The site on this RNA-binding S4 domain-containing protein from Sphingorhabdus sp. mixes greasy leucine, isoleucine and methionine side chains with charged residues and stretches of loop backbone. A binder has to cover the nonpolar surface without leaving polar groups buried and unpaired. Ours is a nanobody, with three variable loops (CDR1 to CDR3) on a framework, and both chains are numbered sequentially rather than by an antibody scheme.

Target: MPMTAIRIDKLLFFLRIAKSRSLAHSWTYEGHIRVNGRRIEKGSAAVCIGDIVTLPQGEGVLTFKLLAMPLRRGPAIEAKACYQLID

Starting nanobody: QVQLQESGGGLVQPGGSLRLSCSASGSMLIVLGRGWYRQALGKQRELVANIFPGGTTNYIDSVKGRFTISRDNAKNMVYLQMNSLKPEDTAVYFCNAIIGSSENPNYADNYWGQGTQVTVSS

The predicted pose of the binder on its target:
């Protein structure tokens, strides 16, 4: 059975990858975010545990695997526990 | 290799209580988080509660005030106390652990137990 999904814009905000939900939403508009290799077109795009997310970050690319569902934008230690960076 | 084992599930009447336990096997585990998820028949597996280093806890709204997640780090145990159980809490409950590596600080992965059935029925 599949896992419950979270919206990519909410996810990026909760993981402290985006400073605000509106910023995360605008990033999806720019068309540079991929989930499992597929370009997403909406901030509502679904992400599940085990999915690989790739996005531009600064001068490089951030790729991560979602390990746990965040329920809020909590402290950094909580956010960092929810995903694994991929080189 | 980390193995997780749930126990404590069963059949209870509405309003009843159950306490789930989950052990994690392995030595020198770097525990980054623990959680409980559930999957009702025909539905997606959903987070119920989690607990992080430093003791912070989170719950989905439908269980707040009724369920309590706790842990014993020395024994590699996590618990879910479930009070005031309702029929909609019927599901297979899975424990989860996020385990890191001292050799590779960017490495982490999640591990799952086999699940324990909780059935709330009159």
């Amino acid at each position: 059975m599949p896992m419950t999904a979270i919206r990519i814009d909410k996810l990026l905000f909760f993981l402290r990858i985006a400073k605000s939900r509106s910023l995360a939403h605008s990033w999806t508009y720019e068309g540079h975010i991929r989930v499992n290799g597929r370009r997403i077109e909406k901030g509502s795009a679904a992400v599940c545990i085990g999915d690989i997310v790739t996005l531009p970050q600064g001068e490089g690319v951030l790729t991560f695997k979602l390990l746990a569902m965040p329920l809020r934008r909590g402290p950094a230690i909580e956010a960092k526990a929810c995903y694994q960076l991929i080189d | 290799q980390v193995q997780l084992q749930e126990s404590g599930g069963g059949l209870v009447q509405p309003g009843g209580s159950l306490r789930l336990s989950c052990s994690a096997s392995g030595s020198m585990l770097i525990v980054l988080g623990r959680g409980w998820y559930r999957q009702a028949l025909g539905k997606q597996r959903e987070l119920v509660a989690n607990i992080f280093p430093g003791g912070t806890t989170n719950y989905i709204d439908s269980v707040k005030g009724r369920f309590t997640i706790s842990r014993d780090n020395a024994k590699n145990m996590v618990y879910l106390q479930m009070n005031s159980l309702k029929p909609e809490d019927t599901a297979v409950y899975f424990c989860n652990a996020i385990i890191g590596s001292s050799e590779n600080p960017n490495y982490a992965d999640n591990y799952w137990g086999q699940g324990t059935q909780v059935t709330v029925s009159s």

The structures and binding effects below are a prediction model's presumably reasonable guesses, not measurements. Each mutant is made from the best design so far, the working design, and compared with it.

## T56G and I98V

The binder's Thr56, in CDR2, hydrogen bonds to target Glu78, and its Ile98, in CDR3, packs against target Leu67 and Ala68. Carrying T56G and I98V, the binder is predicted to bind better, and it becomes the working design.

Gly56 has no lasting contact, and Val98 keeps only Leu67. Binder Asn50 gains a hydrogen bond to the target's Met69 backbone, while binder Asn58 and Asn110 lose bonds to target Arg72 and Leu67. Smaller side chains may let the loops settle differently, but neither substitution can be credited alone.

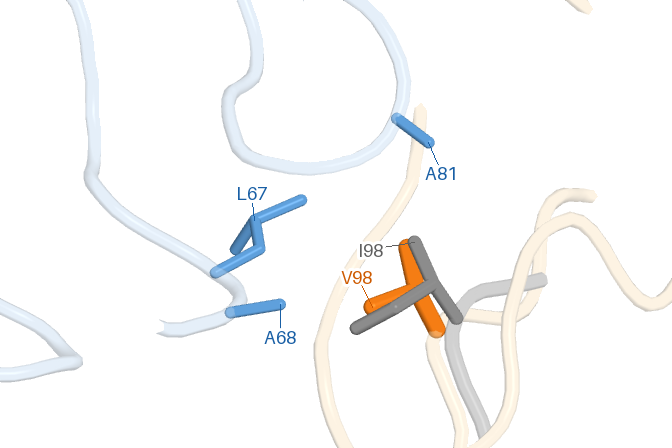
I98V beside target Leu67, Ala68 and Ala81, with the old side chain gray, the new one orange and the target blue. These views use one predicted model apiece and draw its polar contacts as dashes; the text follows the consensus of the predictions, so the two can differ.

## F52W, T57W and D109T

In CDR2, Phe52 rests on target Glu78 and Cys82, and Thr57 grazes target Arg72. In CDR3, Asp109 forms a salt bridge with target Lys65. With F52W, T57W and D109T installed, the mutant is expected to be a far inferior binder.

No reliable binding arrangement emerges. The tryptophans may be too bulky, and threonine cannot replace the charge pair.

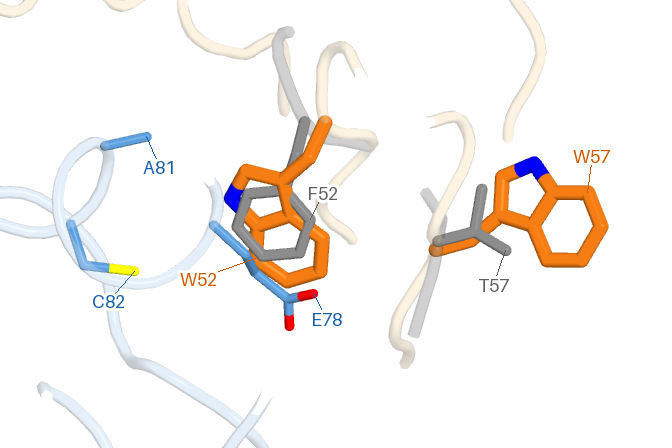
F52W and T57W near target Glu78, Ala81 and Cys82.

## Y59K, N106S and N110K

Tyr59, in CDR2, brushes target Leu71. In CDR3, Asn106 bonds through its backbone to target Gln84, and Asn110 lightly touches target Ile49 and Leu67. The model suggests that Y59K, N106S and N110K leave affinity far lower than before.

The binder cannot be placed with confidence. One suspect is Lys110, which would bring a long, charged side chain to a nonpolar patch.

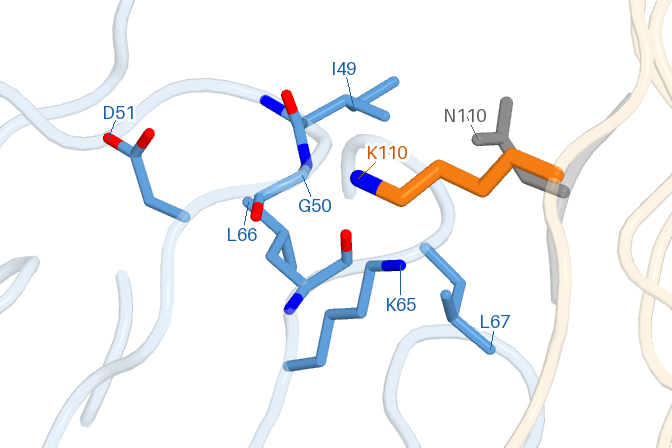
N110K overlaid on the earlier pose, near target Ile49, Lys65 and Leu67.

## N50I

Asn50, in CDR2, hydrogen bonds to the target's Met69 backbone. Following N50I, the predicted complex is far less stable.

Ile50 only skims target Ala68, and framework Tyr37 also loses its bond to the Met69 backbone. New CDR3 backbone bonds do not compensate. This spot probably needs a polar partner for the target's main chain, a role isoleucine cannot fill.

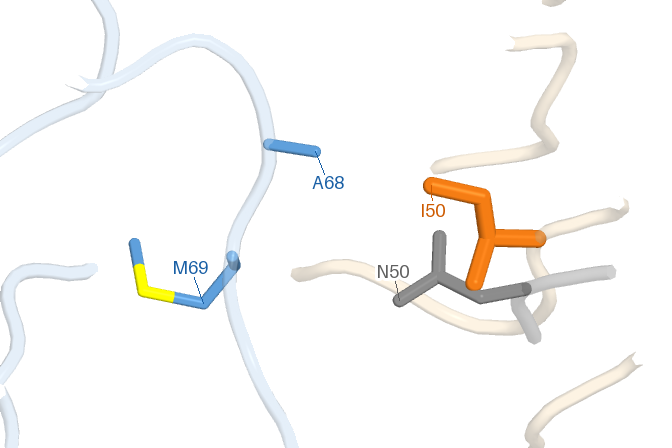
N50I beside target Ala68 and Met69.

## F52R, G56T and Y59Q

Within CDR2, Phe52 lies against target Glu78 and Cys82, Gly56 has no steady partner, and Tyr59 grazes target Leu71. Carrying F52R, G56T and Y59Q, the binder is severely impaired in predicted binding.

The model finds no convincing pose. Arginine might seem a match for Glu78, but it gives up the aromatic ring, and the other substitutions confound the test.

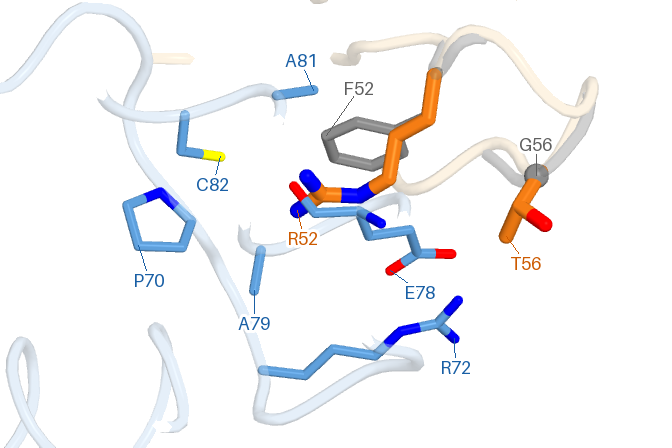
F52R and G56T overlaid on the earlier pose, near target Arg72, Glu78 and Cys82.

## F52L, Y107F and D109L

Phe52 contacts target Glu78 and Cys82, CDR3's Tyr107 brushes target Gln84, and Asp109 pairs with target Lys65. With F52L, Y107F and D109L installed, the mutant is computed to be a much poorer binder.

Its placement is uncertain. Losing the ring at 52, the charge at 109, or both could be responsible.

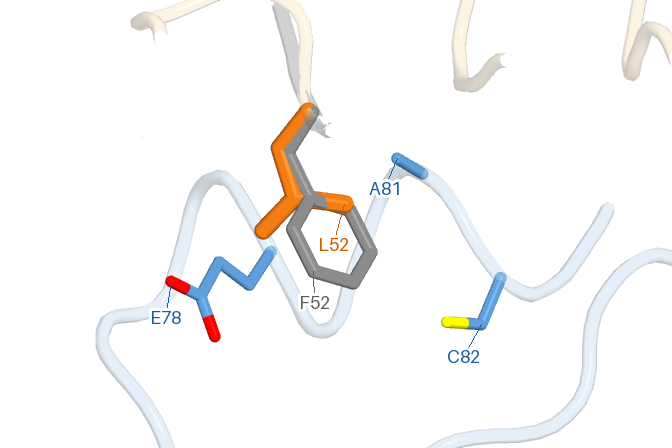
F52L overlaid on the earlier pose, near target Glu78, Ala81 and Cys82.

## F52L, T57H and A108S

Phe52 covers target Glu78 and Cys82, Thr57 just reaches target Arg72, and CDR3's Ala108 bonds through its backbone to target Gln84. The model suggests that F52L, T57H and A108S lower affinity sharply.

Leu52 keeps Glu78 but loses Cys82, His57 has no steady partner, and Ser108 adds a side-chain bond to Gln84. Every mutant replacing Phe52 has fared badly, suggesting that its size and flat shape matter, though it is never changed alone.

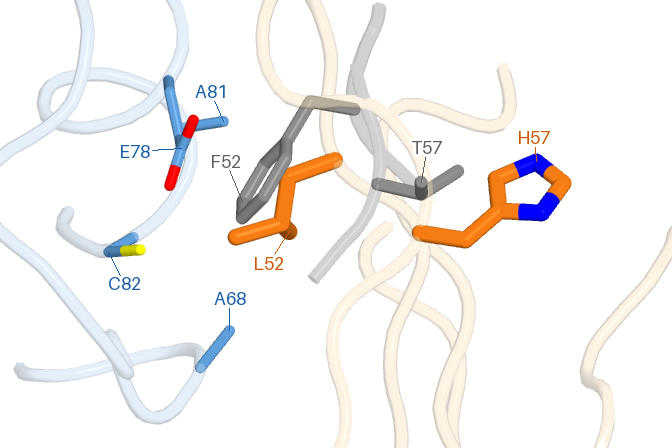
F52L and T57H near target Ala68, Glu78, Ala81 and Cys82.

## N110A

Asn110 makes only glancing contact with target Ile49 and Leu67. Following N110A, the modelled complex is more stable, and this mutant becomes the working design.

Ala110 packs against Leu67, and binder Asn58 regains its hold on target Arg72. A methyl group probably suits this greasy patch better than an amide, which is costly to strip of water.

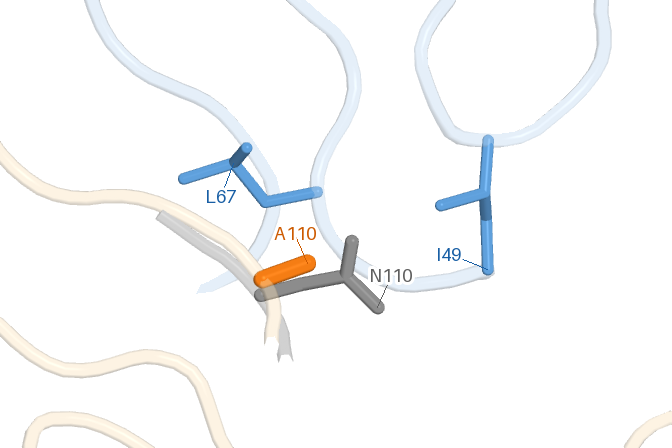
N110A beside target Ile49 and Leu67.

## G54L and V98I

Gly54, in CDR2, grazes target Ile77, and Val98 sits against target Leu67. Carrying G54L and V98I, the binder is predicted to bind less well.

Leu54 packs on Ile77, and Ile98 reaches target Ala68 as well as Leu67. However, binder Pro53 loses target Ala81, and binder Tyr37 and Asn58 lose packing on target Met69 and Arg72. The added bulk may displace useful contacts nearby.

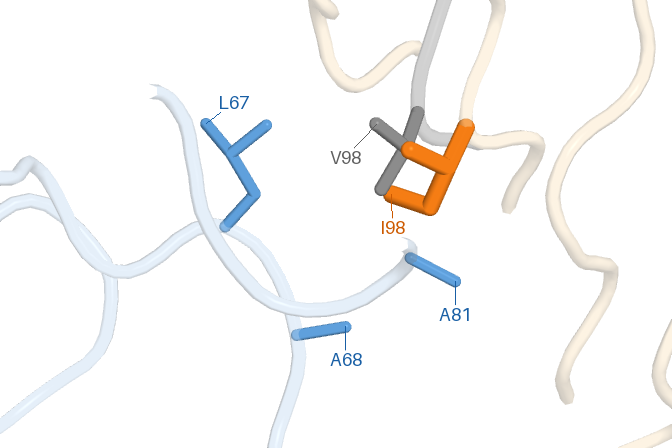
V98I beside target Leu67, Ala68 and Ala81.

## N50V and A110M

Asn50 bonds to the target's Met69 backbone, and Ala110 packs against target Leu67. With N50V and A110M installed, the mutant is expected to be a far weaker binder.

No trustworthy pose results. Valine, like isoleucine, cannot supply the hydrogen bond at 50, which could explain the loss by itself. Methionine may also crowd position 110.

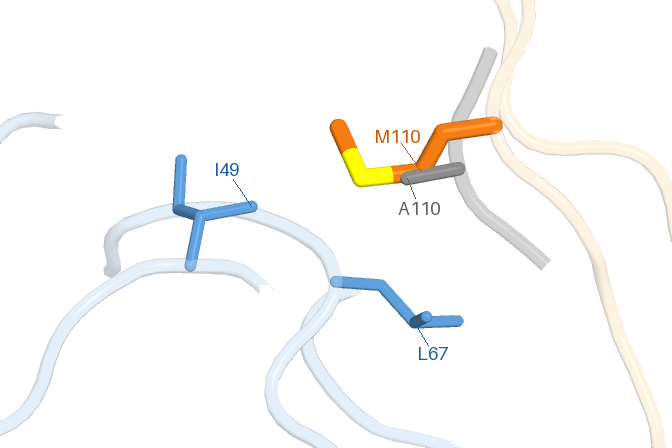
A110M beside target Ile49 and Leu67.

## N58E, G100A and S102P

Asn58, in CDR2, packs against target Leu71 and Arg72 and hydrogen bonds to the latter. CDR3's Gly100 and Ser102 have no steady contacts. The model suggests that N58E, G100A and S102P leave affinity about where it was, so none is kept.

Glu58 forms a salt bridge with Arg72 and bonds to the Leu71 backbone, but sits near target Glu78. Attraction and repulsion may cancel. Ala100 and Pro102 remain uninvolved.

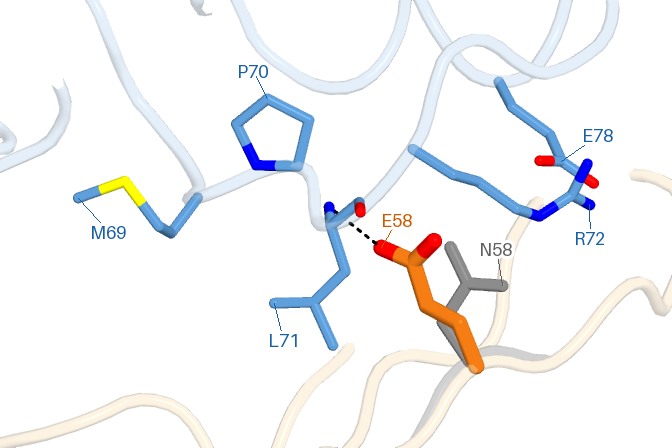
N58E among target Leu71, Arg72 and Glu78.

## G54S

Gly54 lightly touches target Ile77. Following G54S, the predicted complex is less stable.

Ser54 packs against Ile77, while contact with target Ala81 passes from binder Pro53 to Phe52. That hardly explains the loss. Since both serine and leucine appear in poorer mutants, the loop may need glycine's backbone freedom.

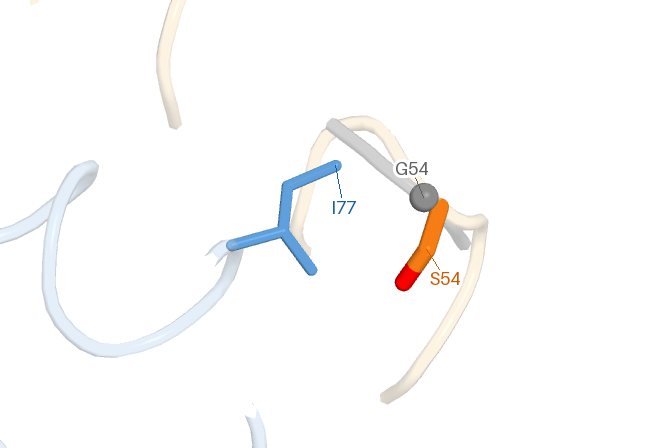
G54S beside target Ile77.

## G33V, Y107I and A108R

Gly33, in CDR1, has no steady contact. Tyr107 brushes target Gln84, and Ala108 bonds to it through the backbone. Carrying G33V, Y107I and A108R, the binder is improved in predicted binding and becomes the working design.

Val33 packs against target Ala68 and Ala81, while Ile107 remains marginal. Arg108 keeps the backbone bond, lies along target Leu67 and Gln84, and hydrogen bonds to the backbone of target Lys80 and Tyr83. Arginine's nonpolar stem and polar tip seem well suited here, though Val33 may share the credit.

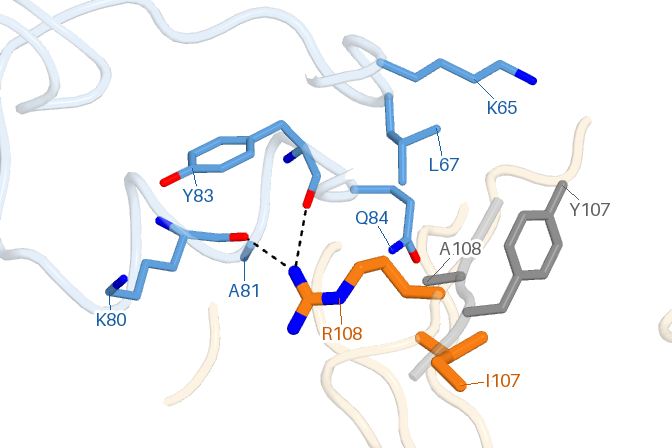
A108R and Y107I near target Leu67, Lys80, Tyr83 and Gln84.

## R34F, G100A and N106S

CDR1's Arg34 and CDR3's Gly100 have no steady partners, and Asn106 bonds through its backbone to target Gln84. With R34F, G100A and N106S installed, the mutant is predicted to be a roughly equivalent binder, and the working design stands.

Phe34 and Ala100 gain no contacts, and Ser106 keeps the backbone bond. Binder Val33 loses target Ala68, apparently at little cost.

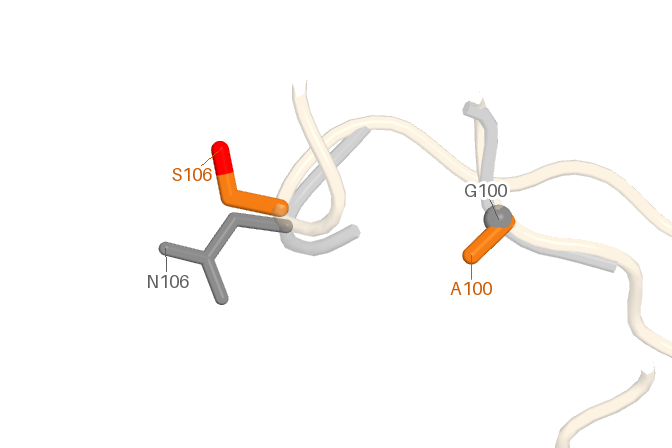
N106S and G100A, with no target residue close enough to draw.

## V31I and N58E

Val31, in CDR1, has no lasting contact, while Asn58 engages target Leu71 and Arg72. The model suggests that V31I and N58E leave affinity essentially unchanged, and neither is kept.

Ile31 stays out of the interface. Glu58 again pairs with Arg72 near target Glu78, so the neighboring like charge may offset the salt bridge.

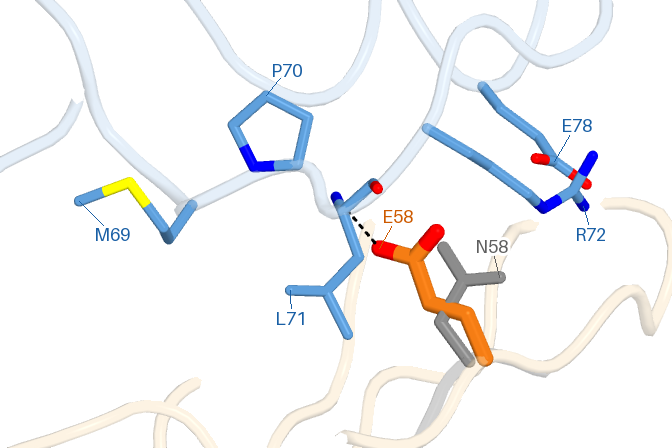
N58E near target Leu71, Arg72 and Glu78.

## N104D

Asn104, in CDR3, has no steady contact with the target. Following N104D, the modelled complex is about equally stable, and the working design is retained.

Asp104 finds no partner either, so its charge probably stays in water.

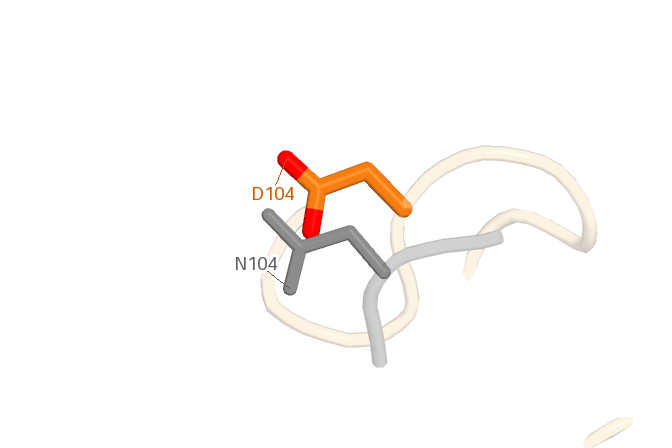
N104D, with no target residue close enough to draw.

## N106S

Asn106 bonds to target Gln84 through its backbone. Carrying N106S alone, the binder is about unchanged in predicted binding, and the substitution is not kept.

Ser106 makes the same bond, as a main-chain contact allows. This suggests that the lysines caused the loss in the earlier mutant combining N106S with Y59K and N110K.

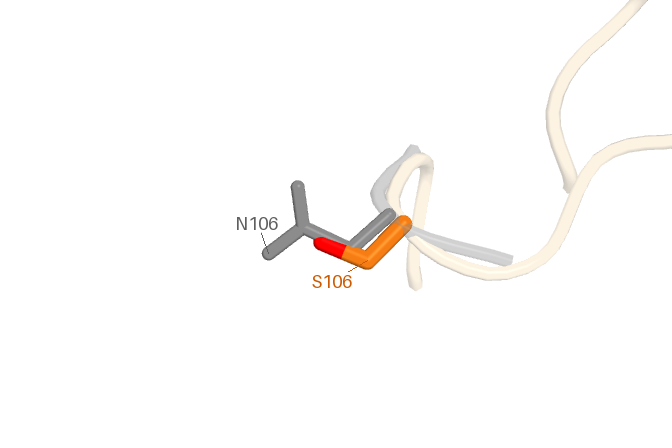
N106S, with no target residue within drawing range.

## I107M and R108L

Ile107 grazes target Gln84. Arg108 packs against target Leu67 and Gln84 and bonds to target Lys80, Tyr83 and Gln84. With I107M and R108L installed, the mutant is expected to be an inferior binder.

Met107 stays marginal. Leu108 preserves the packing and the backbone bond to Gln84 but cannot bond to Lys80 or Tyr83, and binder Val33 loses target Ala68. The missing polar tip is the likeliest cause.

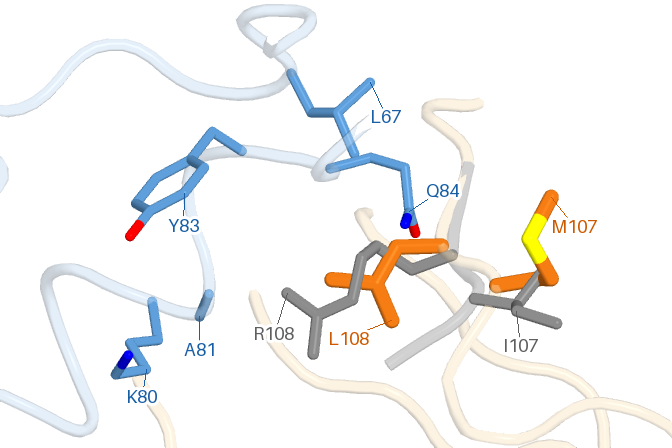
R108L and I107M near target Leu67, Lys80, Tyr83 and Gln84.

## P53F, N58D and I107N

CDR2's Pro53 packs against target Ile77, Asn58 engages target Leu71 and Arg72, and Ile107 brushes target Gln84. The model suggests that P53F, N58D and I107N leave affinity far lower than before.

The binder shifts position, none of the new residues holds a steady contact, and binder Val33 and Asn106 lose their partners. Replacing proline may reshape CDR2, but the cause cannot be isolated.

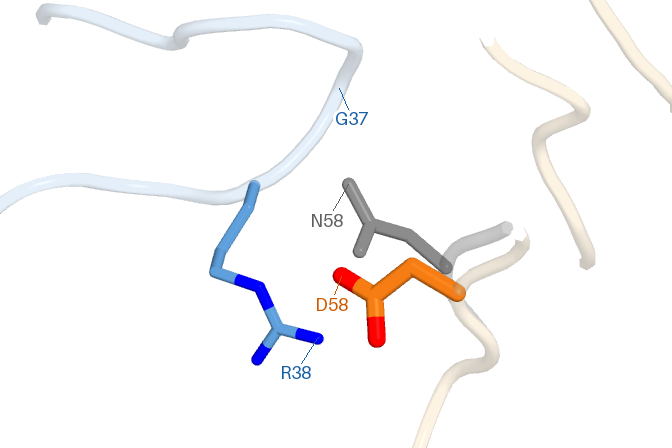
N58D with the old binder overlaid on the new pose, near target Gly37 and Arg38.

## What the predictions favor

The best design carries G33V, T56G, I98V, Y107I, A108R and N110A. It is predicted to bind far better than the starting nanobody, with a confidently modelled interface.

Final nanobody: QVQLQESGGGLVQPGGSLRLSCSASGSMLIVLVRGWYRQALGKQRELVANIFPGGGTNYIDSVKGRFTISRDNAKNMVYLQMNSLKPEDTAVYFCNAVIGSSENPNIRDAYWGQGTQVTVSS

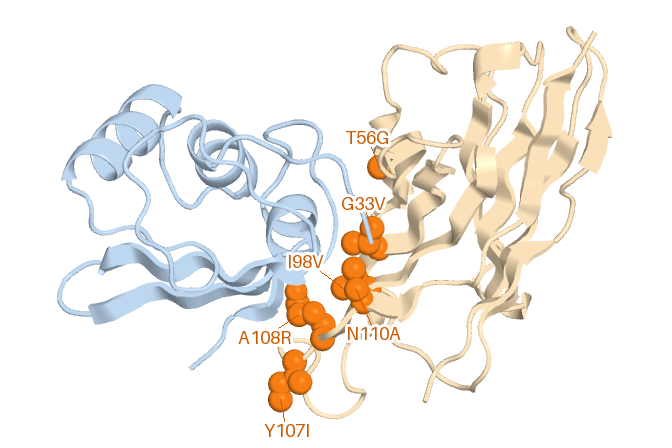
The final complex, with the target pale blue, the binder pale orange and side chains that differ from the start as orange spheres.

Much of the interface rests on framework residues that no mutant tests. Binder Tyr37, Leu47, Ile60 and Trp112 together cover target Met3, Ile49, Met69 and Leu71, while binder Gln44 and Arg45 hold the target's N-terminal segment.

In the binder's loops, the predictions favor small nonpolar side chains: Val98 and Ala110 against target Leu67, and Val33 against target Ala68 and Ala81. They also favor polar partners for the target's backbone, with binder Asn50 at Met69 and binder Arg108 at Lys80 and Tyr83. In CDR2 they support keeping Phe52, Pro53 and Gly54, with either asparagine or glutamate at 58. Binder positions 31, 34, 100, 102, 104 and 106 tolerate the substitutions tried.

They argue against a nonpolar residue at 50 or a side chain at 54. Less certainly, since these changes come only in combinations, they disfavor replacing Phe52 or Asp109, putting a long side chain at 110, or removing the polar tip at 108.